The target is DNA-directed RNA polymerase subunit omega from Planctomycetota.

Target sequence: MIEHKMKIEDAIRKAGGRFKLTTLIQKRLQELNKGAPSLVEMPGRAMIDVVLEEILQDKIQLVTDEELKNSLLQG

Starting binder: SLEEKYEEAKKKIADKVEKAKEKIKKVKGKEEEKEEIIDEVKEEAMDVVLEFYLKALESGSASPEEIQNAFVKLVDLVFALIRKLL

Co-folded model of the target and the binder:
């Protein structure tokens, strides 16, 4: 519980904001749902936990301001 | 219940975006001030989503898959509402 809150706070700092973090999580969840391999060893763990750990270990590329703007405009 | 937390989060997000719309009207199209309001509500709305996620995990009554599906729906809602401000 507190551990999850601390992980999310750290992930917010790594991603550069709450909006960037949630966008990155959503994008990565879609990749994993399509069969992309996870980049961390966490057997039996929820997919969101895997994504958070990938972010905290710097295994996945962060979302730039430009990519974020493009994601919103592609509606 | 997960459903109650989800509906509460949706209402909070909608309220924050509606308040942002009112603020944007008051700046009469000053683009820099509008952009600042949008950036602020982006952060506030996603804070609601992340707090929903933490609260849902804390309750322990819903599966991780159910919580993840609700999380994704809330993020999509924020995107849709923010697009309307642009």
């Amino acid at each position: 519980m507190i551990e999850h809150k601390m992980k999310i706070e750290d992930a917010i700092r790594k991603a550069g904001g709450r909006f960037k973090l949630t966008t990155l999580i959503q994008k990565r969840l879609q990749e994993l749902n399509k069969g992309a391999p996870s980049l961390v060893e966490m057997p039996g763990r929820a997919m969101i936990d895997v994504v958070l750990e990938e972010i905290l270990q710097d295994k996945i590329q962060l979302v730039t301001d430009e990519e974020l703007k493009n994601s919103l405009l592609q509606g | 219940s997960l459903e109650e937390k989800y509906e509460e989060a949706k209402k909070k997000i909608a309220d924050k975006v509606e308040k942002a719309k009112e603020k944007i009207k008051k700046v009469k199209g000053k683009e820099e001030e509008k952009e600042e309001i949008i950036d602020e509500v982006k952060e506030e709305a996603m804070d609601v989503v992340l707090e929903f996620y933490l609260k849902a995990l804390e309750s322990g009554s819903a599966s991780p898959e159910e919580i993840q599906n609700a999380f994704v729906k809330l993020v999509d809602l924020v995107f849709a509402l923010i697009r309307k401000l642009l």

All structures and binding effects here are model predictions, and experiments might show something different.

Q: With the starting binder as the template, what does p.Glu43Tyr + p.Leu50Ala + p.Tyr53Phe do? In its second helix, Glu43 salt-bridges to target Arg18 and hydrogen-bonds to the Arg18 and Phe19 backbone. Leu50 rests on the target's Ile8, Ile12, Arg18 and Thr22, and Tyr53 on its Ile8 and Ile48.

A: The variant is predicted to bind much more weakly and has no reliable pose. Losing both a charged anchor and a large hydrophobic contact could explain this.

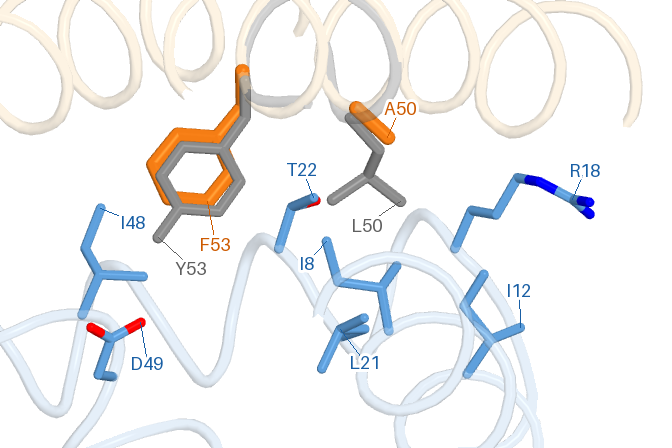
Mutations p.Leu50Ala + p.Tyr53Phe overlaid on the template pose near target Ile8, Ile12 and Ile48, with old side chains gray, new ones orange and target residues blue. Dashes in these pictures mark polar contacts in a single prediction; the text follows the consensus of the predictions, so the two can differ.

Q: How does p.Leu54Asn + p.Leu57Val + p.Ile82Ser fare? Leu54 covers target His4, Lys5 and Ile8, Leu57 touches His4, and Ile82, in the binder's third helix, meets target Leu72.

A: It is predicted to bind more weakly. Asn54 hydrogen-bonds to His4 and Val57 still touches it, but Ser82 leaves Leu72. One polar bond probably cannot replace the lost packing.

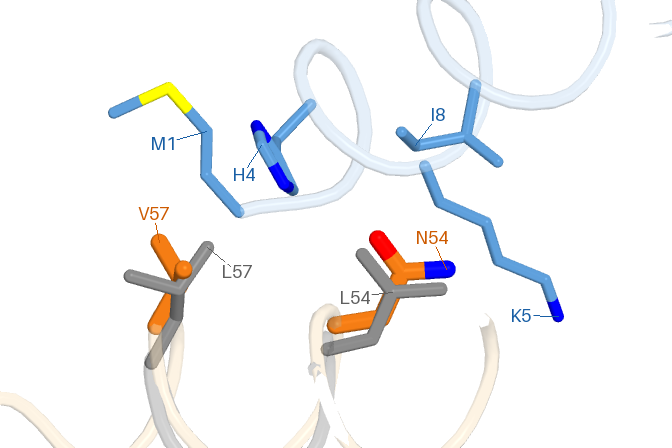
Mutations p.Leu54Asn + p.Leu57Val near target His4, Lys5 and Ile8.

Q: What about p.Asp47Glu + p.Leu57Met + p.Asp76Tyr? Asp47 salt-bridges to target Arg18, Leu57 lies against target His4, and Asp76 hydrogen-bonds to target Gln26.

A: Predicted binding is about the same, and the template stays. Glu47 loses the salt bridge and Met57 only grazes the target, while Tyr76 hydrogen-bonds to target Gln26 and Gln30. Gains and losses may cancel.

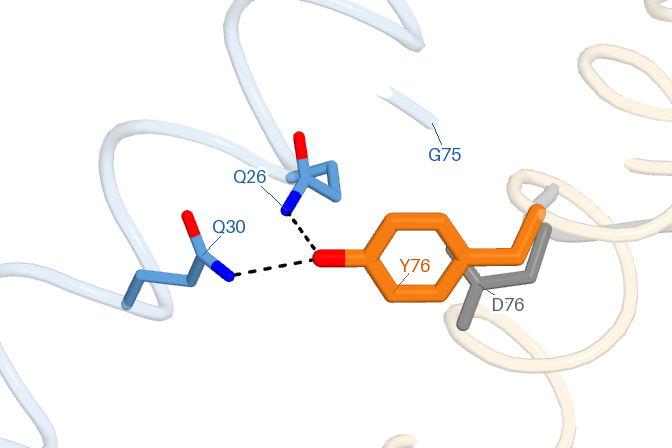
Mutation p.Asp76Tyr with target Gln26, Gln30 and Gly75.

Q: What follows from p.Leu54Trp + p.Pro64Trp + p.Val78Leu? Leu54 sits on the target's His4, Lys5 and Ile8, Pro64 meets its Ala46, and Val78 brushes its Phe19.

A: Much weaker binding is predicted, with no dependable placement. All three side chains grow, so crowding is plausible.

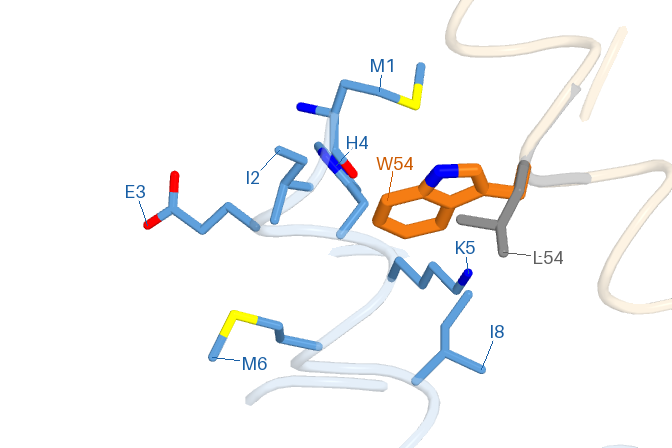
Mutation p.Leu54Trp overlaid on the template pose near target His4, Lys5 and Ile8.

Q: And p.Glu43Arg + p.Leu54Tyr + p.Arg83Lys? Glu43 pairs with target Arg18, Leu54 covers the target's first helix, and Arg83 hydrogen-bonds to the backbone of target Leu72.

A: This variant is expected to bind far more weakly, and its position is uncertain. Arg43 would put a positive charge beside Arg18, though the other mutations may contribute.

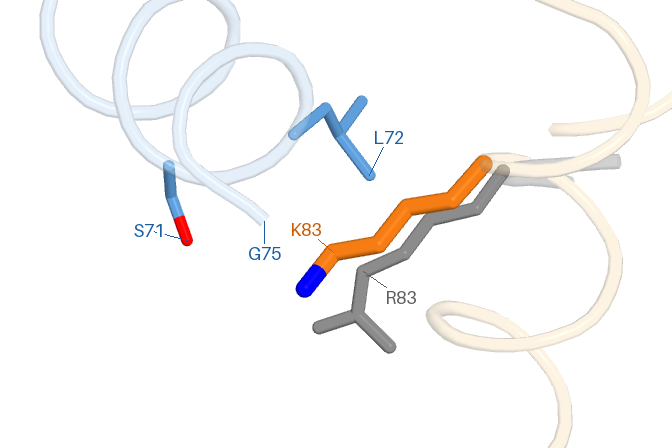
Mutation p.Arg83Lys near target Ser71, Leu72 and Gly75.

Q: What does p.Lys21Arg + p.Lys42Met + p.Lys84Glu change? Of these lysines, only Lys42 steadily touches the target, at Phe19.

A: The binder is predicted to bind more weakly. Met42 keeps the Phe19 contact and the other two stay off the target, so the contacts leave the decline unexplained.

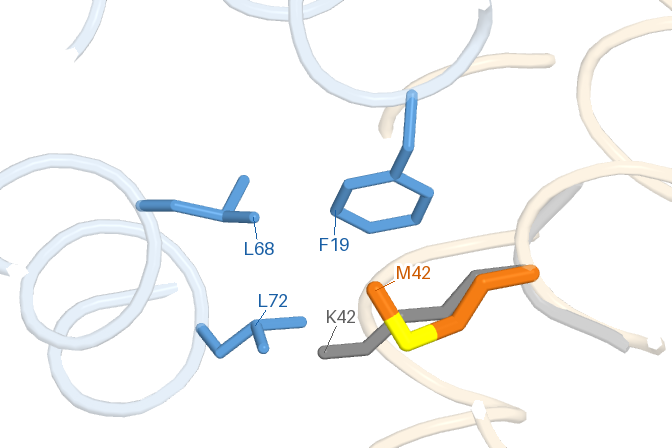
Mutation p.Lys42Met near target Phe19 and Leu72.

Q: How does p.Leu54Thr + p.Ile82Glu + p.Arg83Glu compare? Leu54 contacts the target's His4, Lys5 and Ile8, while Ile82 and Arg83 both meet its Leu72.

A: It is predicted to bind much more weakly, without a settled pose. Glutamates probably suit Leu72 poorly, and threonine offers less nonpolar surface than leucine.

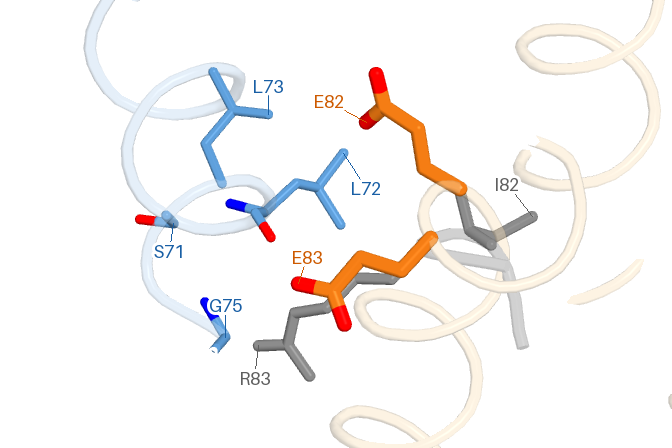
Mutations p.Ile82Glu + p.Arg83Glu overlaid on the template pose near target Leu72 and Gly75.

Q: What comes of p.Glu43Ala + p.Glu58Asp + p.Arg83Lys? Glu43 holds the target's Arg18 and Phe19, Glu58 touches its Met1, and Arg83 bonds to its Leu72 backbone.

A: Predicted binding is far weaker. Ala43 and Asp58 hardly reach their partners, and Lys83 touches Leu72 without the hydrogen bond. Losing Glu43's polar network is a likely cause.

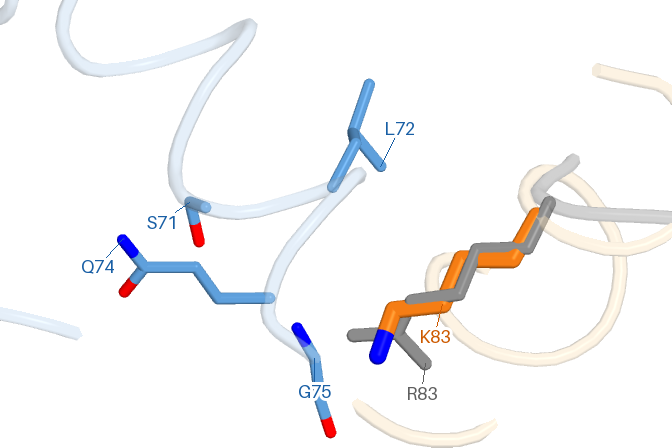
Mutation p.Arg83Lys beside target Leu72, Gln74 and Gly75.

Q: What happens with p.Leu50Met + p.Leu57Val + p.Gln68Glu? Leu50 spans the target's Ile8, Ile12, Arg18 and Thr22, Leu57 meets its His4, and Gln68 its Leu29 and Ile48.

A: The result is predicted to bind much more weakly. Glu68 gains backbone hydrogen bonds to target Met47 and Ile48, but Val57 only skims His4 and Met50 loses Ile12 and Arg18. Leucine's branched shape may fill that patch better.

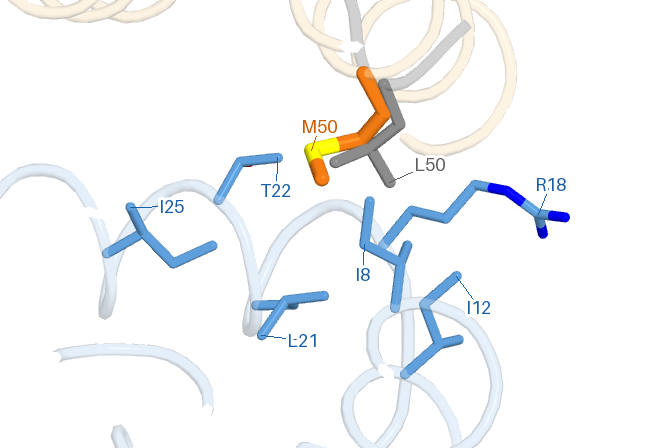
Mutation p.Leu50Met among target Ile8, Ile12, Arg18 and Thr22.

Q: Where does p.Glu43Thr + p.Asp47Glu + p.Leu50Phe lead? All three original residues contact target Arg18, the acids through salt bridges.

A: To much weaker predicted binding. Glu47 keeps a salt bridge, but Thr43 scarcely reaches Arg18, and Phe50 trades Ile12 and Arg18 for target Leu21. An acid at 47 apparently cannot offset these changes.

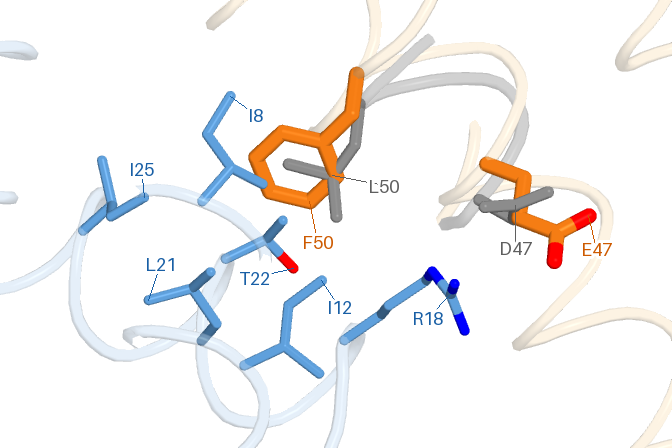
Mutations p.Asp47Glu + p.Leu50Phe near target Ile12, Arg18 and Leu21.

Q: What is the effect of p.Lys42Arg + p.Tyr53Phe + p.Leu57Ala? Lys42 lies on the target's Phe19, Tyr53 on its Ile8 and Ile48, and Leu57 on its His4.

A: The variant is modelled to bind more weakly. Arg42 and Phe53 preserve their contacts, and Phe53 adds His4, but Ala57 no longer reaches the target. That gap, or the missing tyrosine hydroxyl, may matter.

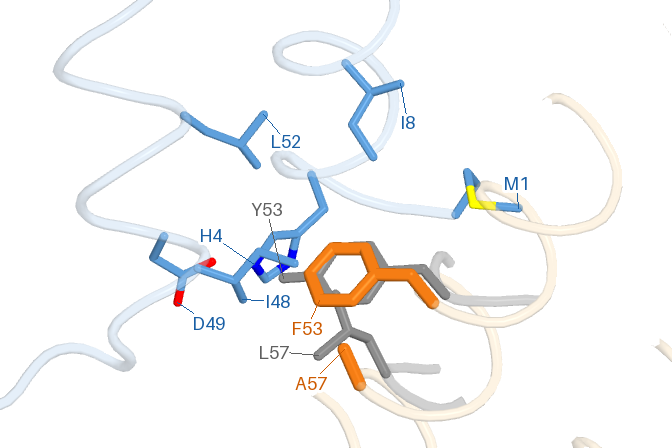
Mutations p.Tyr53Phe + p.Leu57Ala near target His4, Ile8 and Ile48.

Q: What about p.Lys42Tyr + p.Leu50Met + p.Leu57Met? Lys42 meets the target's Phe19, Leu50 its patch around Ile8 and Ile12, and Leu57 its His4.

A: Far weaker binding is expected, and no trustworthy pose emerges. Met50 also appeared in an earlier steep decline, making it a suspect, though Tyr42 could contribute.

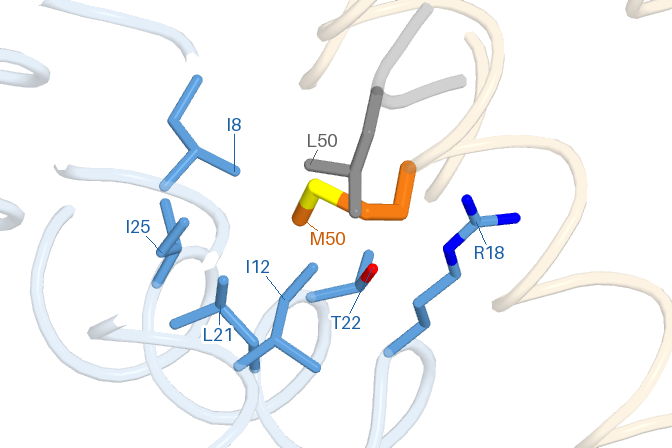
Mutation p.Leu50Met near target Ile8, Ile12 and Thr22.

Q: How does p.Lys42Met + p.Leu57Lys + p.Phe79Lys fare? Lys42 touches the target's Phe19, Leu57 its His4, and Phe79 its Phe19, Thr23 and Leu72.

A: It is predicted to bind more tightly and becomes the template. Met42 contacts both Phe19 and Leu72, and Lys57 keeps His4 while salt-bridging to target Asp49. Lys79 retains Phe19 and Leu72 and hydrogen-bonds to target Thr23, Gln26 and Ser71. Lysine's nonpolar stem and charged tip may suit these mixed surfaces, but no mutation can be credited alone.

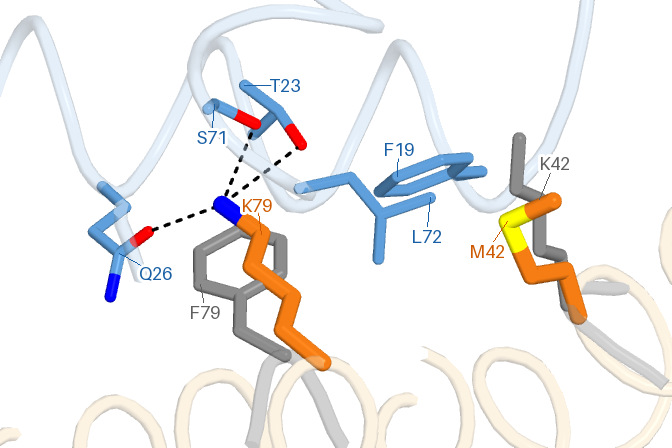
Mutations p.Lys42Met + p.Phe79Lys with target Phe19, Thr23, Gln26, Ser71 and Leu72.

Q: On this template, what does p.Glu43Arg + p.Leu50Ile + p.Val75Ile do? Glu43 pairs with target Arg18, Leu50 fills the neighbouring patch, including target Ile8 and Leu21, and Val75 touches target Thr22 and Gln26.

A: The binder is predicted to bind much more weakly. Arg43 loses the salt bridge and backbone bonds, and Ile50 loses Ile8 and Leu21. Ile75 keeps its contacts, which points toward the other two.

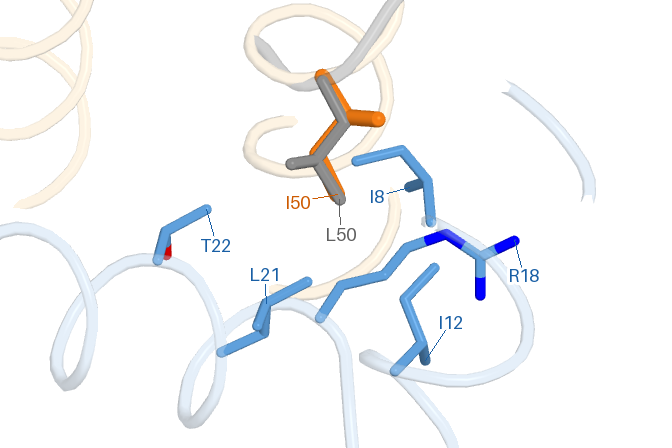
Mutation p.Leu50Ile among target Ile8, Ile12, Arg18 and Leu21.

Q: And p.Asp47Ala + p.Gln68His + p.Phe71Trp? Asp47 pairs with the target's Arg18, Gln68 meets its Leu29, and Phe71 rests on its Thr22, Ile25 and Ile48.

A: Predicted binding drops sharply. Ala47 loses the salt bridge, His68 stays on Leu29, and Trp71 adds Leu29. Binder Met42 and Tyr53 both lose contacts, so the larger ring may shift the fit.

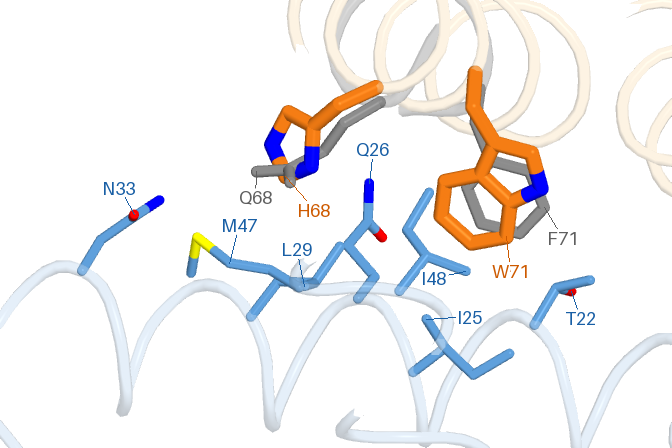
Mutations p.Gln68His + p.Phe71Trp near target Ile25, Leu29 and Ile48.

Q: What follows from p.Glu3Lys + p.Val75Ile + p.Asp76Asn? Glu3, in the binder's first helix, makes no lasting target contact. Val75 touches target Thr22 and Gln26, and Asp76 hydrogen-bonds to Gln26.

A: This variant is predicted to bind more tightly, and all three mutations enter the template. Their partners are unchanged, so the contacts do not explain the gain. Fuller packing by Ile75 or a less negative binder are possibilities.

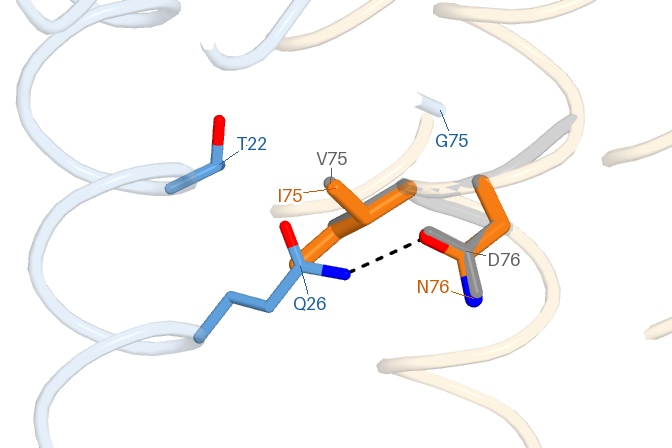
Mutations p.Val75Ile + p.Asp76Asn near target Thr22 and Gln26.

Q: What happens with p.Tyr53Arg + p.Pro64Ala + p.Lys79Glu? Tyr53 now touches the target's Ile48 and hydrogen-bonds to its Asp49, Pro64 meets its Ala46, and Lys79 bonds to its Thr23, Gln26 and Ser71.

A: It is expected to bind far more weakly, with no clear docking position. Glutamate cannot donate hydrogen bonds as lysine does, and losing the tyrosine ring may add to the cost.

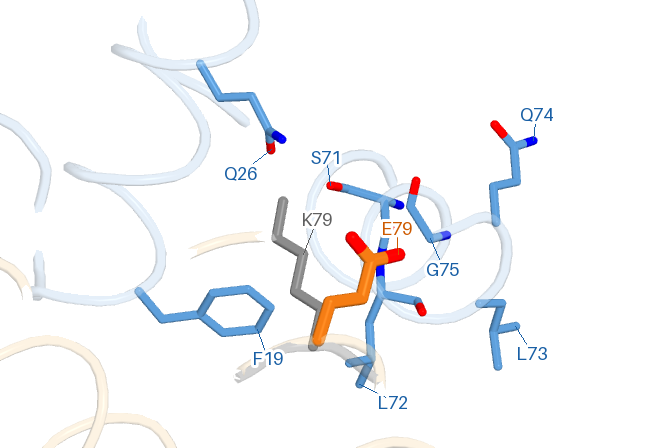
Mutation p.Lys79Glu overlaid on the template pose near target Gln26, Ser71 and Leu72.

Q: How does p.Glu43Tyr + p.Leu50Glu + p.Ile82Pro compare? Glu43 pairs with the target's Arg18, Leu50 covers its Ile8, Ile12 and Leu21, and Ile82 touches its Leu72.

A: Much weaker binding is predicted, and the pose is unresolved. The mutations remove a salt bridge, put charge on a largely nonpolar patch and place proline in a helix, any of which could be responsible.

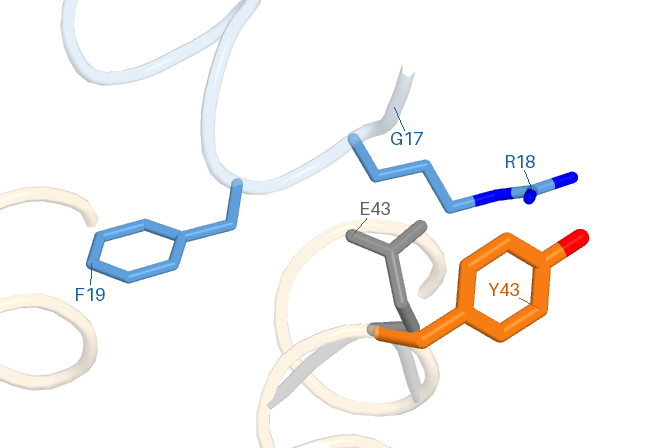
Mutation p.Glu43Tyr overlaid on the template pose beside target Gly17, Arg18 and Phe19.

Q: Which design is best overall?

A: The last template, carrying p.Glu3Lys + p.Lys42Met + p.Leu57Lys + p.Val75Ile + p.Asp76Asn + p.Phe79Lys. It is predicted to bind more tightly than the starting binder, with a confidently modelled interface.

Final binder: SLKEKYEEAKKKIADKVEKAKEKIKKVKGKEEEKEEIIDEVMEEAMDVVLEFYLKAKESGSASPEEIQNAFVKLINLVKALIRKLL

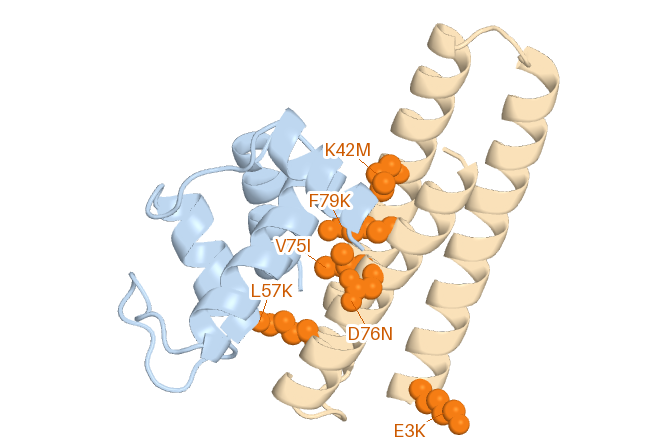
The whole final complex, with the target pale blue, the binder pale orange and side chains that differ from the start as orange spheres.

Q: What does this target want from a binder?

A: The predictions favor glutamate at binder position 43, engaging target Arg18 and the adjacent backbone, with an acid at 47 alongside. They favor leucines at 50 and 54 against the target's nonpolar surface around Ile8, and aromatic Tyr53 and Phe71 against its Ile48. Where that surface meets polar groups, they favor Lys57 by target Asp49, Lys79 by target Thr23, Gln26 and Ser71, and Ile75 and Asn76 by Gln26. Binder Met42, Ile82 and Arg83 gather around target Leu72.

They argue against replacing Glu43, Leu50 or Leu54, since every variant that did so is predicted to bind more weakly, even with similar side chains at 50. Tryptophan at 64 or 71 and acids at 79, 82 or 83 also look unfavorable. Because the mutations always came in groups, each single-position preference remains an inference.